# Substitutions in a nanobody against a cupin domain

The target, a cupin type-2 domain-containing protein: MEGRPMPITDPGPKPHVFDIEKATTGNDTYRTVAWTGRYLQVTLMSIPVGESIGLEVHPETDQFLRLEAGKGRCVMGPSEKDLPFQEDVEDDWAIQVPAGTWHDVINTGDEPLKLYVVYAPVHHAQGIVQQTAEDAEQDEESGKDEPPAYSVQPGEGKPDQTA

The starting nanobody: QLQLVESGGGLVQPGGSLRLSCEASGSTSPVVIMAWYRQAPGKQRELVAWISEEGSTIYADSVKGRFTISRDNAKNTVYLQMNSLRPEDTAIYYCAAFVSEGERTRRHWGKGTPVTVSS

Here is the predicted structure of the unmutated complex.
Amino acid sequence: MEGRPMPITDPGPKPHVFDIEKATTGNDTYRTVAWTGRYLQVTLMSIPVGESIGLEVHPETDQFLRLEAGKGRCVMGPSEKDLPFQEDVEDDWAIQVPAGTWHDVINTGDEPLKLYVVYAPVHHAQGIVQQTAEDAEQDEESGKDEPPAYSVQPGEGKPDQTA
Amino acid sequence: QLQLVESGGGLVQPGGSLRLSCEASGSTSPVVIMAWYRQAPGKQRELVAWISEEGSTIYADSVKGRFTISRDNAKNTVYLQMNSLRPEDTAIYYCAAFVSEGERTRRHWGKGTPVTVSS
Repeated sequence: MEGRPMPITDPGPKPHVFDIEKATTGNDTYRTVAWTGRYLQVTLMSIPVGESIGLEVHPETDQFLRLEAGKGRCVMGPSEKDLPFQEDVEDDWAIQVPAGTWHDVINTGDEPLKLYVVYAPVHHAQGIVQQTAEDAEQDEESGKDEPPAYSVQPGEGKPDQTA
Repeated sequence: QLQLVESGGGLVQPGGSLRLSCEASGSTSPVVIMAWYRQAPGKQRELVAWISEEGSTIYADSVKGRFTISRDNAKNTVYLQMNSLRPEDTAIYYCAAFVSEGERTRRHWGKGTPVTVSS
């Protein structure tokens, strides 16, 4: 490949290999879902200058975020009103967001913030592409951005914990 | 029907000061974050300063030490004290309010107030 990135197409819960650094830095969409398994999901994000992921909480989902370009500031806390965890973040840094933690990642630099996110369990629709944060908001409000039926959600598929 | 009303913009000489204010009204949900953004001609809108309801603040690197954000929670009003102004601070300054929507927040924009820093 002469530097041209491959199109990102989420094959669902099938074996898949790709250059995640090149895919992440080459992604210009707010969110592109790159792979959706039964238990975890990989998404690519580009956060424009002056924008953020948006302050939110996922009660039952852990997130791993890895920055591949740009600079930001991460805030986290027990409530939307109390965000005592704050760290500057940059290229090659990782952020772990525990389930139930209010969080945001804010682009504080002068170029797009490029990152990928691993959700466990799956959070977004398989293969969805959202060009802007506004598109992502509209998809959520319309019910278009839902995890696929094959994904395992909290309380589903749990074995009996006692033998 | 959240409404955001900015004021305090204008023309000022380099090295001067301005104080912007923005009152948020009409929200039935809590306003958890208030912020100032700015957009210079031909550039993307960028964050200037951000303040949580409990007083945590974030500043863009370009304004640290010169600008101070504060808020009056009883009035749902955010302020931006801008000192040591430079020509590169010239922009339309937008107030933003982030209102609670359960497990996420939604950002609302004001109409903006122009600031011009010129000799």

The site includes a target loop running Glu80, Lys81, Asp82, Leu83, a stretch from Leu55 to Pro59, and helical Glu137 and Glu141. The nanobody's CDR2 lies against the first, while CDR3 reaches the other two. Numbering is sequential along each chain, not an antibody scheme.

All structures and binding changes here are computed, not measured. Each mutant is made from and compared with the reference, the best design so far. Substituted residues are the nanobody's, and the partners they touch are the target's.

## 1. Positions 54 and 103

Glu54 rests against target Lys81 and Asp82, and Glu103 against Val57 and Pro59. Is predicted binding better with alanine in place of Glu54 and leucine in place of Glu103, or not?

Not better; about the same, so the reference stays. Ala54 trades packing against Lys81 for a backbone hydrogen bond, and Leu103 keeps glutamate's contacts. Neither charge seems essential.

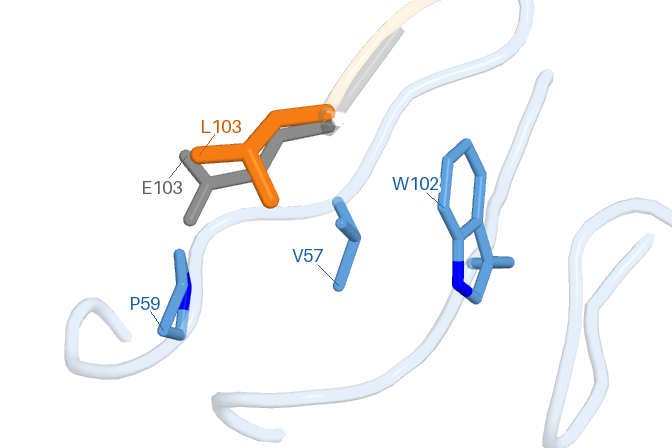
Leucine (orange) in place of Glu103 (gray), with target Val57, Pro59 and Trp102 (blue). The close-ups each come from a single predicted structure, whose polar contacts are dashed; the description keeps to bonds found in a majority of the models.

## 2. Positions 103 and 107

Glu103 shares a backbone hydrogen bond with target Val57, and Arg107 forms a salt bridge with Glu51. Any binding penalty from aspartate in place of Glu103 and leucine in place of Arg107?

Yes, a large predicted penalty. The mutant cannot be placed reliably on the target, so no contacts explain it.

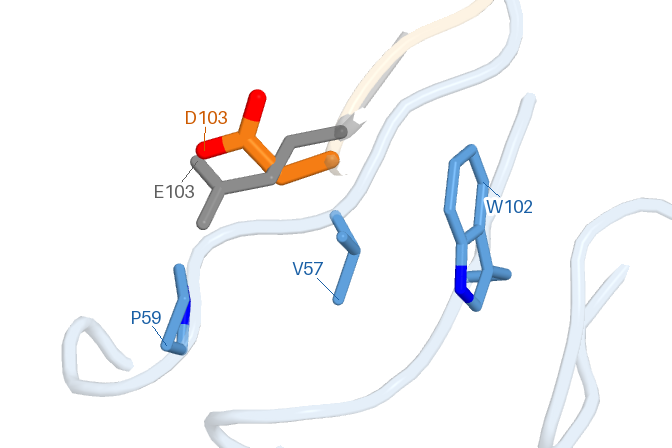
Aspartate in place of Glu103, with target Val57, Pro59 and Trp102.

## 3. Positions 56 and 103

Ser56 only grazes target Leu83 and Gln86, while Glu103 lies against Val57 and Pro59. How does complex formation fare with asparagine in place of Ser56 and leucine in place of Glu103?

It is predicted to be favoured, and this mutant becomes the reference. Asn56 packs against Leu83 and hydrogen-bonds to its backbone, while Leu103 changes no contacts. The amide's longer reach may be the reason, though it is not tested alone.

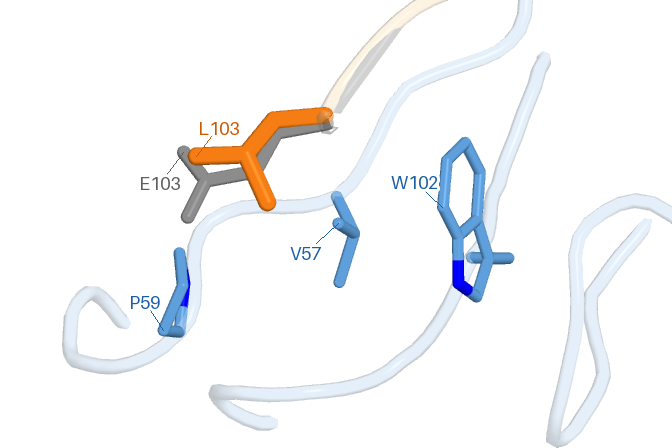
Leucine in place of Glu103, with target Val57, Pro59 and Trp102.

## 4. Positions 33 and 52

Ile33 brushes target Leu55, Glu80 and Leu83, and Ser52 hydrogen-bonds to the Lys81 backbone. Is predicted binding better with valine in place of Ile33 and threonine in place of Ser52?

No, it is worse. Thr52 keeps the bond and meets Leu83, which Val33 no longer reaches, and nanobody Arg104 loses packing against target Glu137. Shifting that bulk may unsettle the fit.

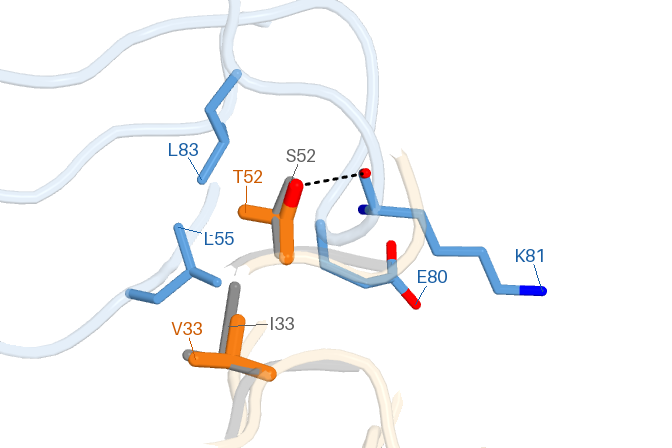
Valine and threonine in place of Ile33 and Ser52, with target Leu55, Glu80, Lys81 and Leu83.

## 5. Positions 100, 102 and 103

Ser100 hydrogen-bonds to target Glu80, Gly102 skims Glu80 and Trp102, and Leu103 contacts Val57 and Pro59. Any penalty from tyrosine in place of Ser100, histidine in place of Gly102 and methionine in place of Leu103?

Yes, a heavy one is predicted. Tyr100 packs against Glu80 and Trp102 without the hydrogen bond, His102 finds no lasting partner, and Met103 keeps leucine's contacts. Nanobody Glu53 also loses its salt bridge to Lys81. Rings may fit poorly where small residues sat.

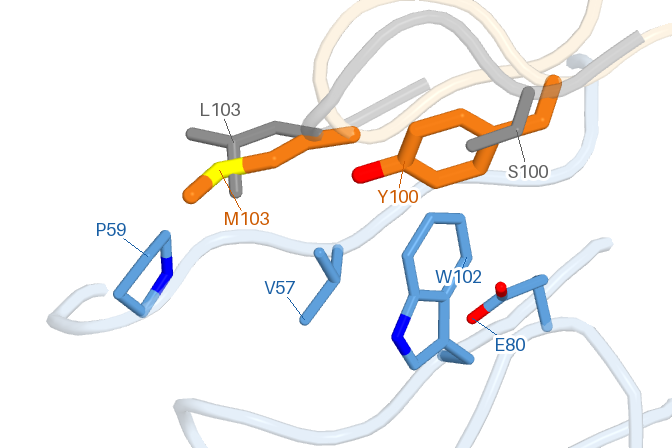
Methionine and tyrosine in place of Leu103 and Ser100, with target Val57, Pro59, Glu80 and Trp102.

## 6. Positions 103 and 106

Leu103 sits against target Val57 and Pro59, and Arg106 forms salt bridges with Glu137 and Glu141. What do lysine in place of Leu103 and serine in place of Arg106 do to complex formation?

They are predicted to leave it about unchanged, so the reference stays. Lys103 preserves the contacts, while Ser106 makes no steady ones. Those salt bridges may add little, unless lysine compensates.

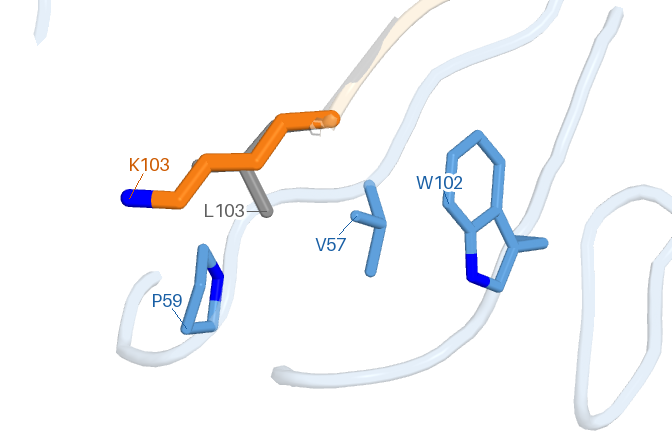
Lysine in place of Leu103, with target Val57, Pro59 and Trp102.

## 7. Positions 56 and 107

Asn56 bonds to the target's Leu83 backbone, and Arg107 pairs with Glu51. Is modelled binding better with serine in place of Asn56 and lysine in place of Arg107, or not?

No, it is far worse. Ser56 loses Leu83, Lys107 keeps the salt bridge, and nanobody Glu54 comes near target Asp82. Lost contact and like-charge repulsion may both matter, and lysine could share the blame.

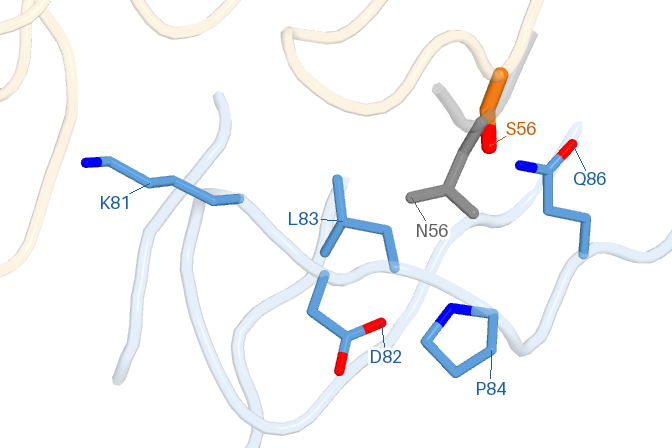
Serine in place of Asn56, with target Lys81 through Pro84 and Gln86.

## 8. Positions 53, 54 and 101

Glu53 forms a salt bridge with target Lys81, Glu54 touches Lys81 and Asp82, and Glu101 has no regular partner. Any penalty from leucine in place of both Glu53 and Glu101, with alanine in place of Glu54?

None; it is a predicted bonus, and this becomes the reference. Leu53 still packs against Lys81, Ala54 retains the backbone bond to it, and Leu101 grazes Glu137. Shedding three negative charges plausibly suits this acidic site, even at the cost of a salt bridge.

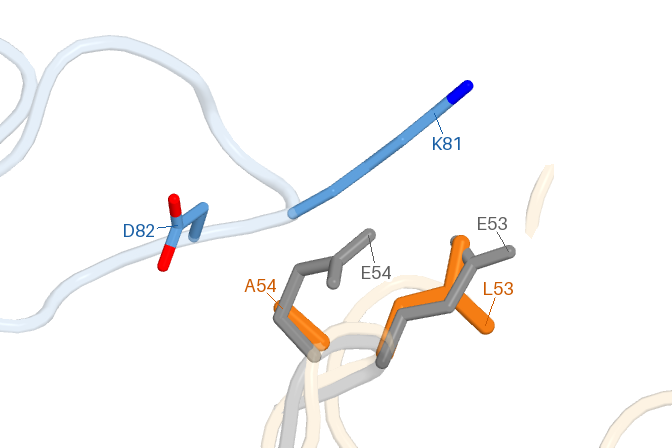
Alanine and leucine in place of Glu54 and Glu53, with target Lys81 and Asp82.

## 9. Positions 53, 54 and 58

Leu53, Ala54 and Ile58 rest against target Lys81, Asp82 and Arg73, respectively. How does complex formation respond to proline in place of Leu53, serine in place of Ala54 and tyrosine in place of Ile58?

It is predicted to be strongly disfavoured. The packing persists and Ser54 adds hydrogen bonds, so the contacts do not explain this. Proline may strain CDR2.

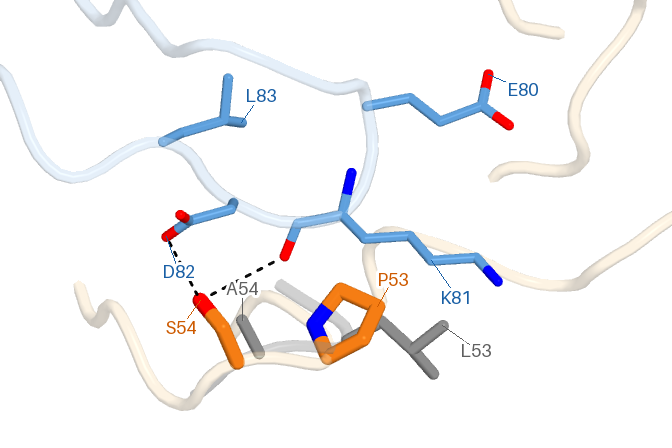
Serine and proline in place of Ala54 and Leu53, with target Glu80 through Leu83.

## 10. Positions 32, 52 and 57

Val32 touches target Glu80, Ser52 bonds to the Lys81 backbone, and Thr57's backbone bonds to Gln86. Is predicted binding better with arginine in place of Val32 and glutamine in place of both Ser52 and Thr57?

No, it is much worse, and no trustworthy complex emerges. The longer side chains may crowd the target loop.

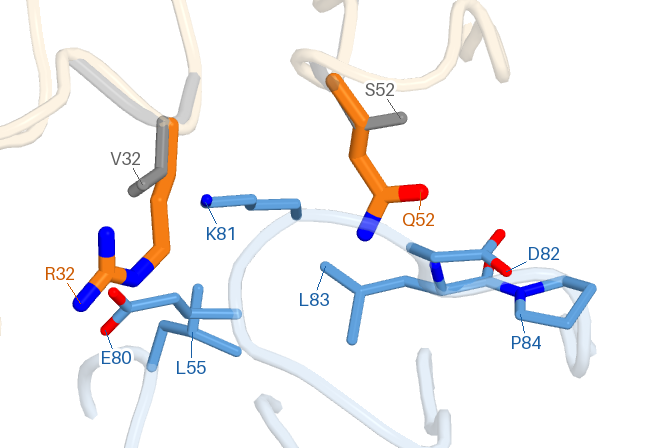
Arginine and glutamine in place of Val32 and Ser52, overlaid on the reference pose, with target Leu55 and Glu80 through Pro84.

## 11. Positions 53, 54 and 56

Leu53, Ala54 and Asn56 line target Lys81 through Leu83. Any penalty from aspartate in place of Leu53, serine in place of Ala54 and glutamine in place of Asn56?

None is predicted, and no bonus either, so the reference stays. Asp53 still touches Lys81, Ser54 adds a bond to its backbone, and Gln56 gains Asp82 and Pro84. The new polar contacts may merely repay the cost of displacing water.

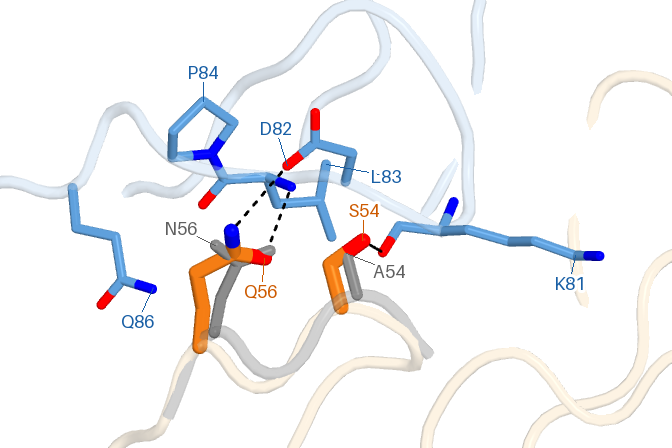
Glutamine and serine in place of Asn56 and Ala54, with target Lys81 through Pro84 and Gln86.

## 12. Positions 33 and 53

Ile33 leans on target Leu55, and Leu53 on Lys81. What happens to complex formation with methionine in place of Ile33 and valine in place of Leu53?

It is predicted to be disfavoured. Val53 keeps Lys81, but Met33 scarcely meets Leu55. Looser hydrophobic packing is a possible cause.

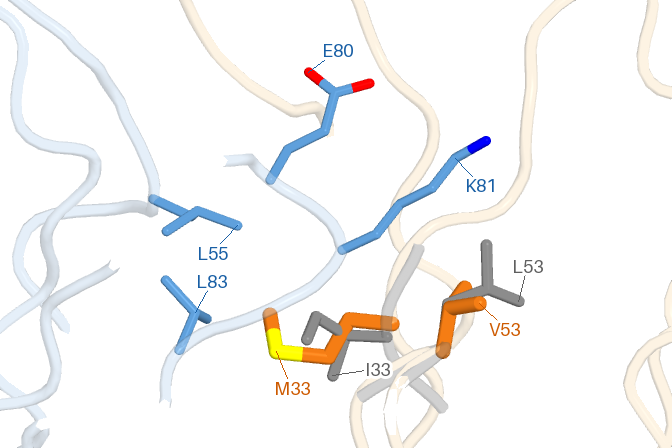
Methionine and valine in place of Ile33 and Leu53, with target Leu55, Glu80, Lys81 and Leu83.

## 13. Positions 54 and 107

Ala54 contacts target Lys81 and Asp82, and Arg107 pairs with Glu51. Is computed binding better with aspartate in place of Ala54 and phenylalanine in place of Arg107, or not?

No, it is far worse, with no dependable structure to inspect. Adding an acid beside Asp82 while removing a positive charge may increase repulsion.

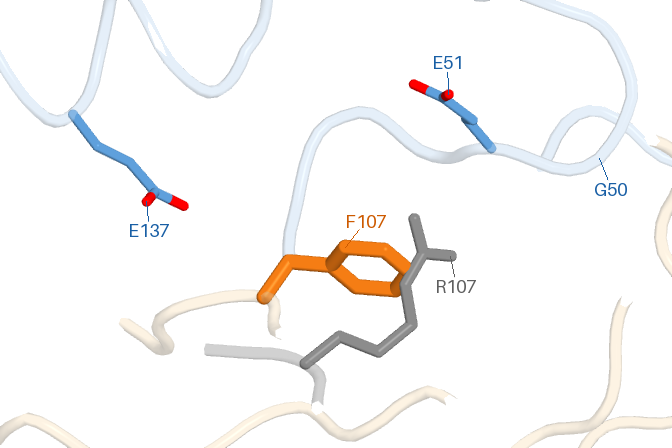
Phenylalanine in place of Arg107, with target Gly50, Glu51 and Glu137.

## 14. Positions 52 and 57

Ser52 and Thr57 hydrogen-bond to target Lys81 and Gln86, respectively. Any penalty from glutamate in place of Ser52 and asparagine in place of Thr57?

Yes, a large predicted one, and the nanobody's placement is uncertain. A long acid probably struggles to replace a small hydroxyl against the target backbone, though Asn57 may contribute.

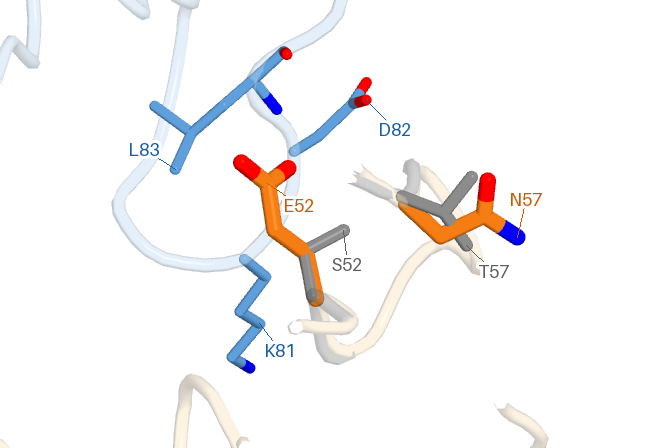
Glutamate and asparagine in place of Ser52 and Thr57, overlaid on the reference pose, with target Lys81, Asp82 and Leu83.

## 15. Positions 57 and 98

Thr57 bonds through its backbone to target Gln86, and Phe98 has no consistent contact. How does complex formation fare with isoleucine in place of Thr57 and asparagine in place of Phe98?

It is predicted to be favoured, making this the reference. Ile57 keeps the bond and Asn98 brushes Leu55. Nanobody Tyr37 now meets target Gly50, while Arg107 loses its salt bridge. The nanobody may settle differently, but neither substitution can be credited alone.

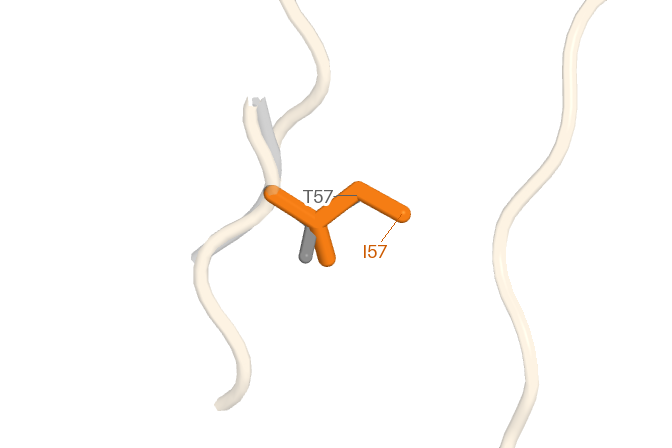
Isoleucine in place of Thr57, with no target residue near enough to draw.

## The resulting design

Mutant 15 is the best overall, predicted to bind far better than the start. It carries Leu53, Ala54, Asn56, Ile57, Asn98, Leu101 and Leu103, and its interface is modelled with confidence.

Its sequence: QLQLVESGGGLVQPGGSLRLSCEASGSTSPVVIMAWYRQAPGKQRELVAWISLAGNIIYADSVKGRFTISRDNAKNTVYLQMNSLRPEDTAIYYCAANVSLGLRTRRHWGKGTPVTVSS

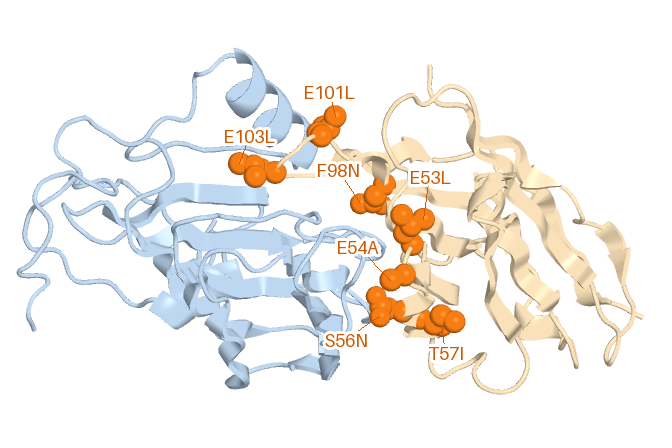
The whole complex, with the target pale blue, the nanobody pale orange and the changed side chains as orange spheres.

## What does this target want from a binder?

The predictions favour hydrogen bonds to the target's backbone: from nanobody Ser52, Ala54 and Asn56 to Lys81 and Leu83, and from positions 103 and 105 to Val57 and Leu55. They favour small hydroxyls at nanobody positions 52 and 100, an amide at 56, and fewer acids across 53, 54 and 101. Position 103 accepts glutamate, leucine or lysine.

Hydrophobic packing supports these bonds, with nanobody Ile33 against target Leu55 and nanobody Trp50 against target Val75, Leu83 and Ile106. Nanobody Arg104 and Arg106 face the acidic helix, though Arg106 appears replaceable.

The predictions discourage enlarging Ser52, placing rings at 100 and 102, or putting proline at 53. Every mutant replacing Arg107 also fares badly, although the best design lacks its salt bridge. All these warnings come from combined substitutions, so each is an inference.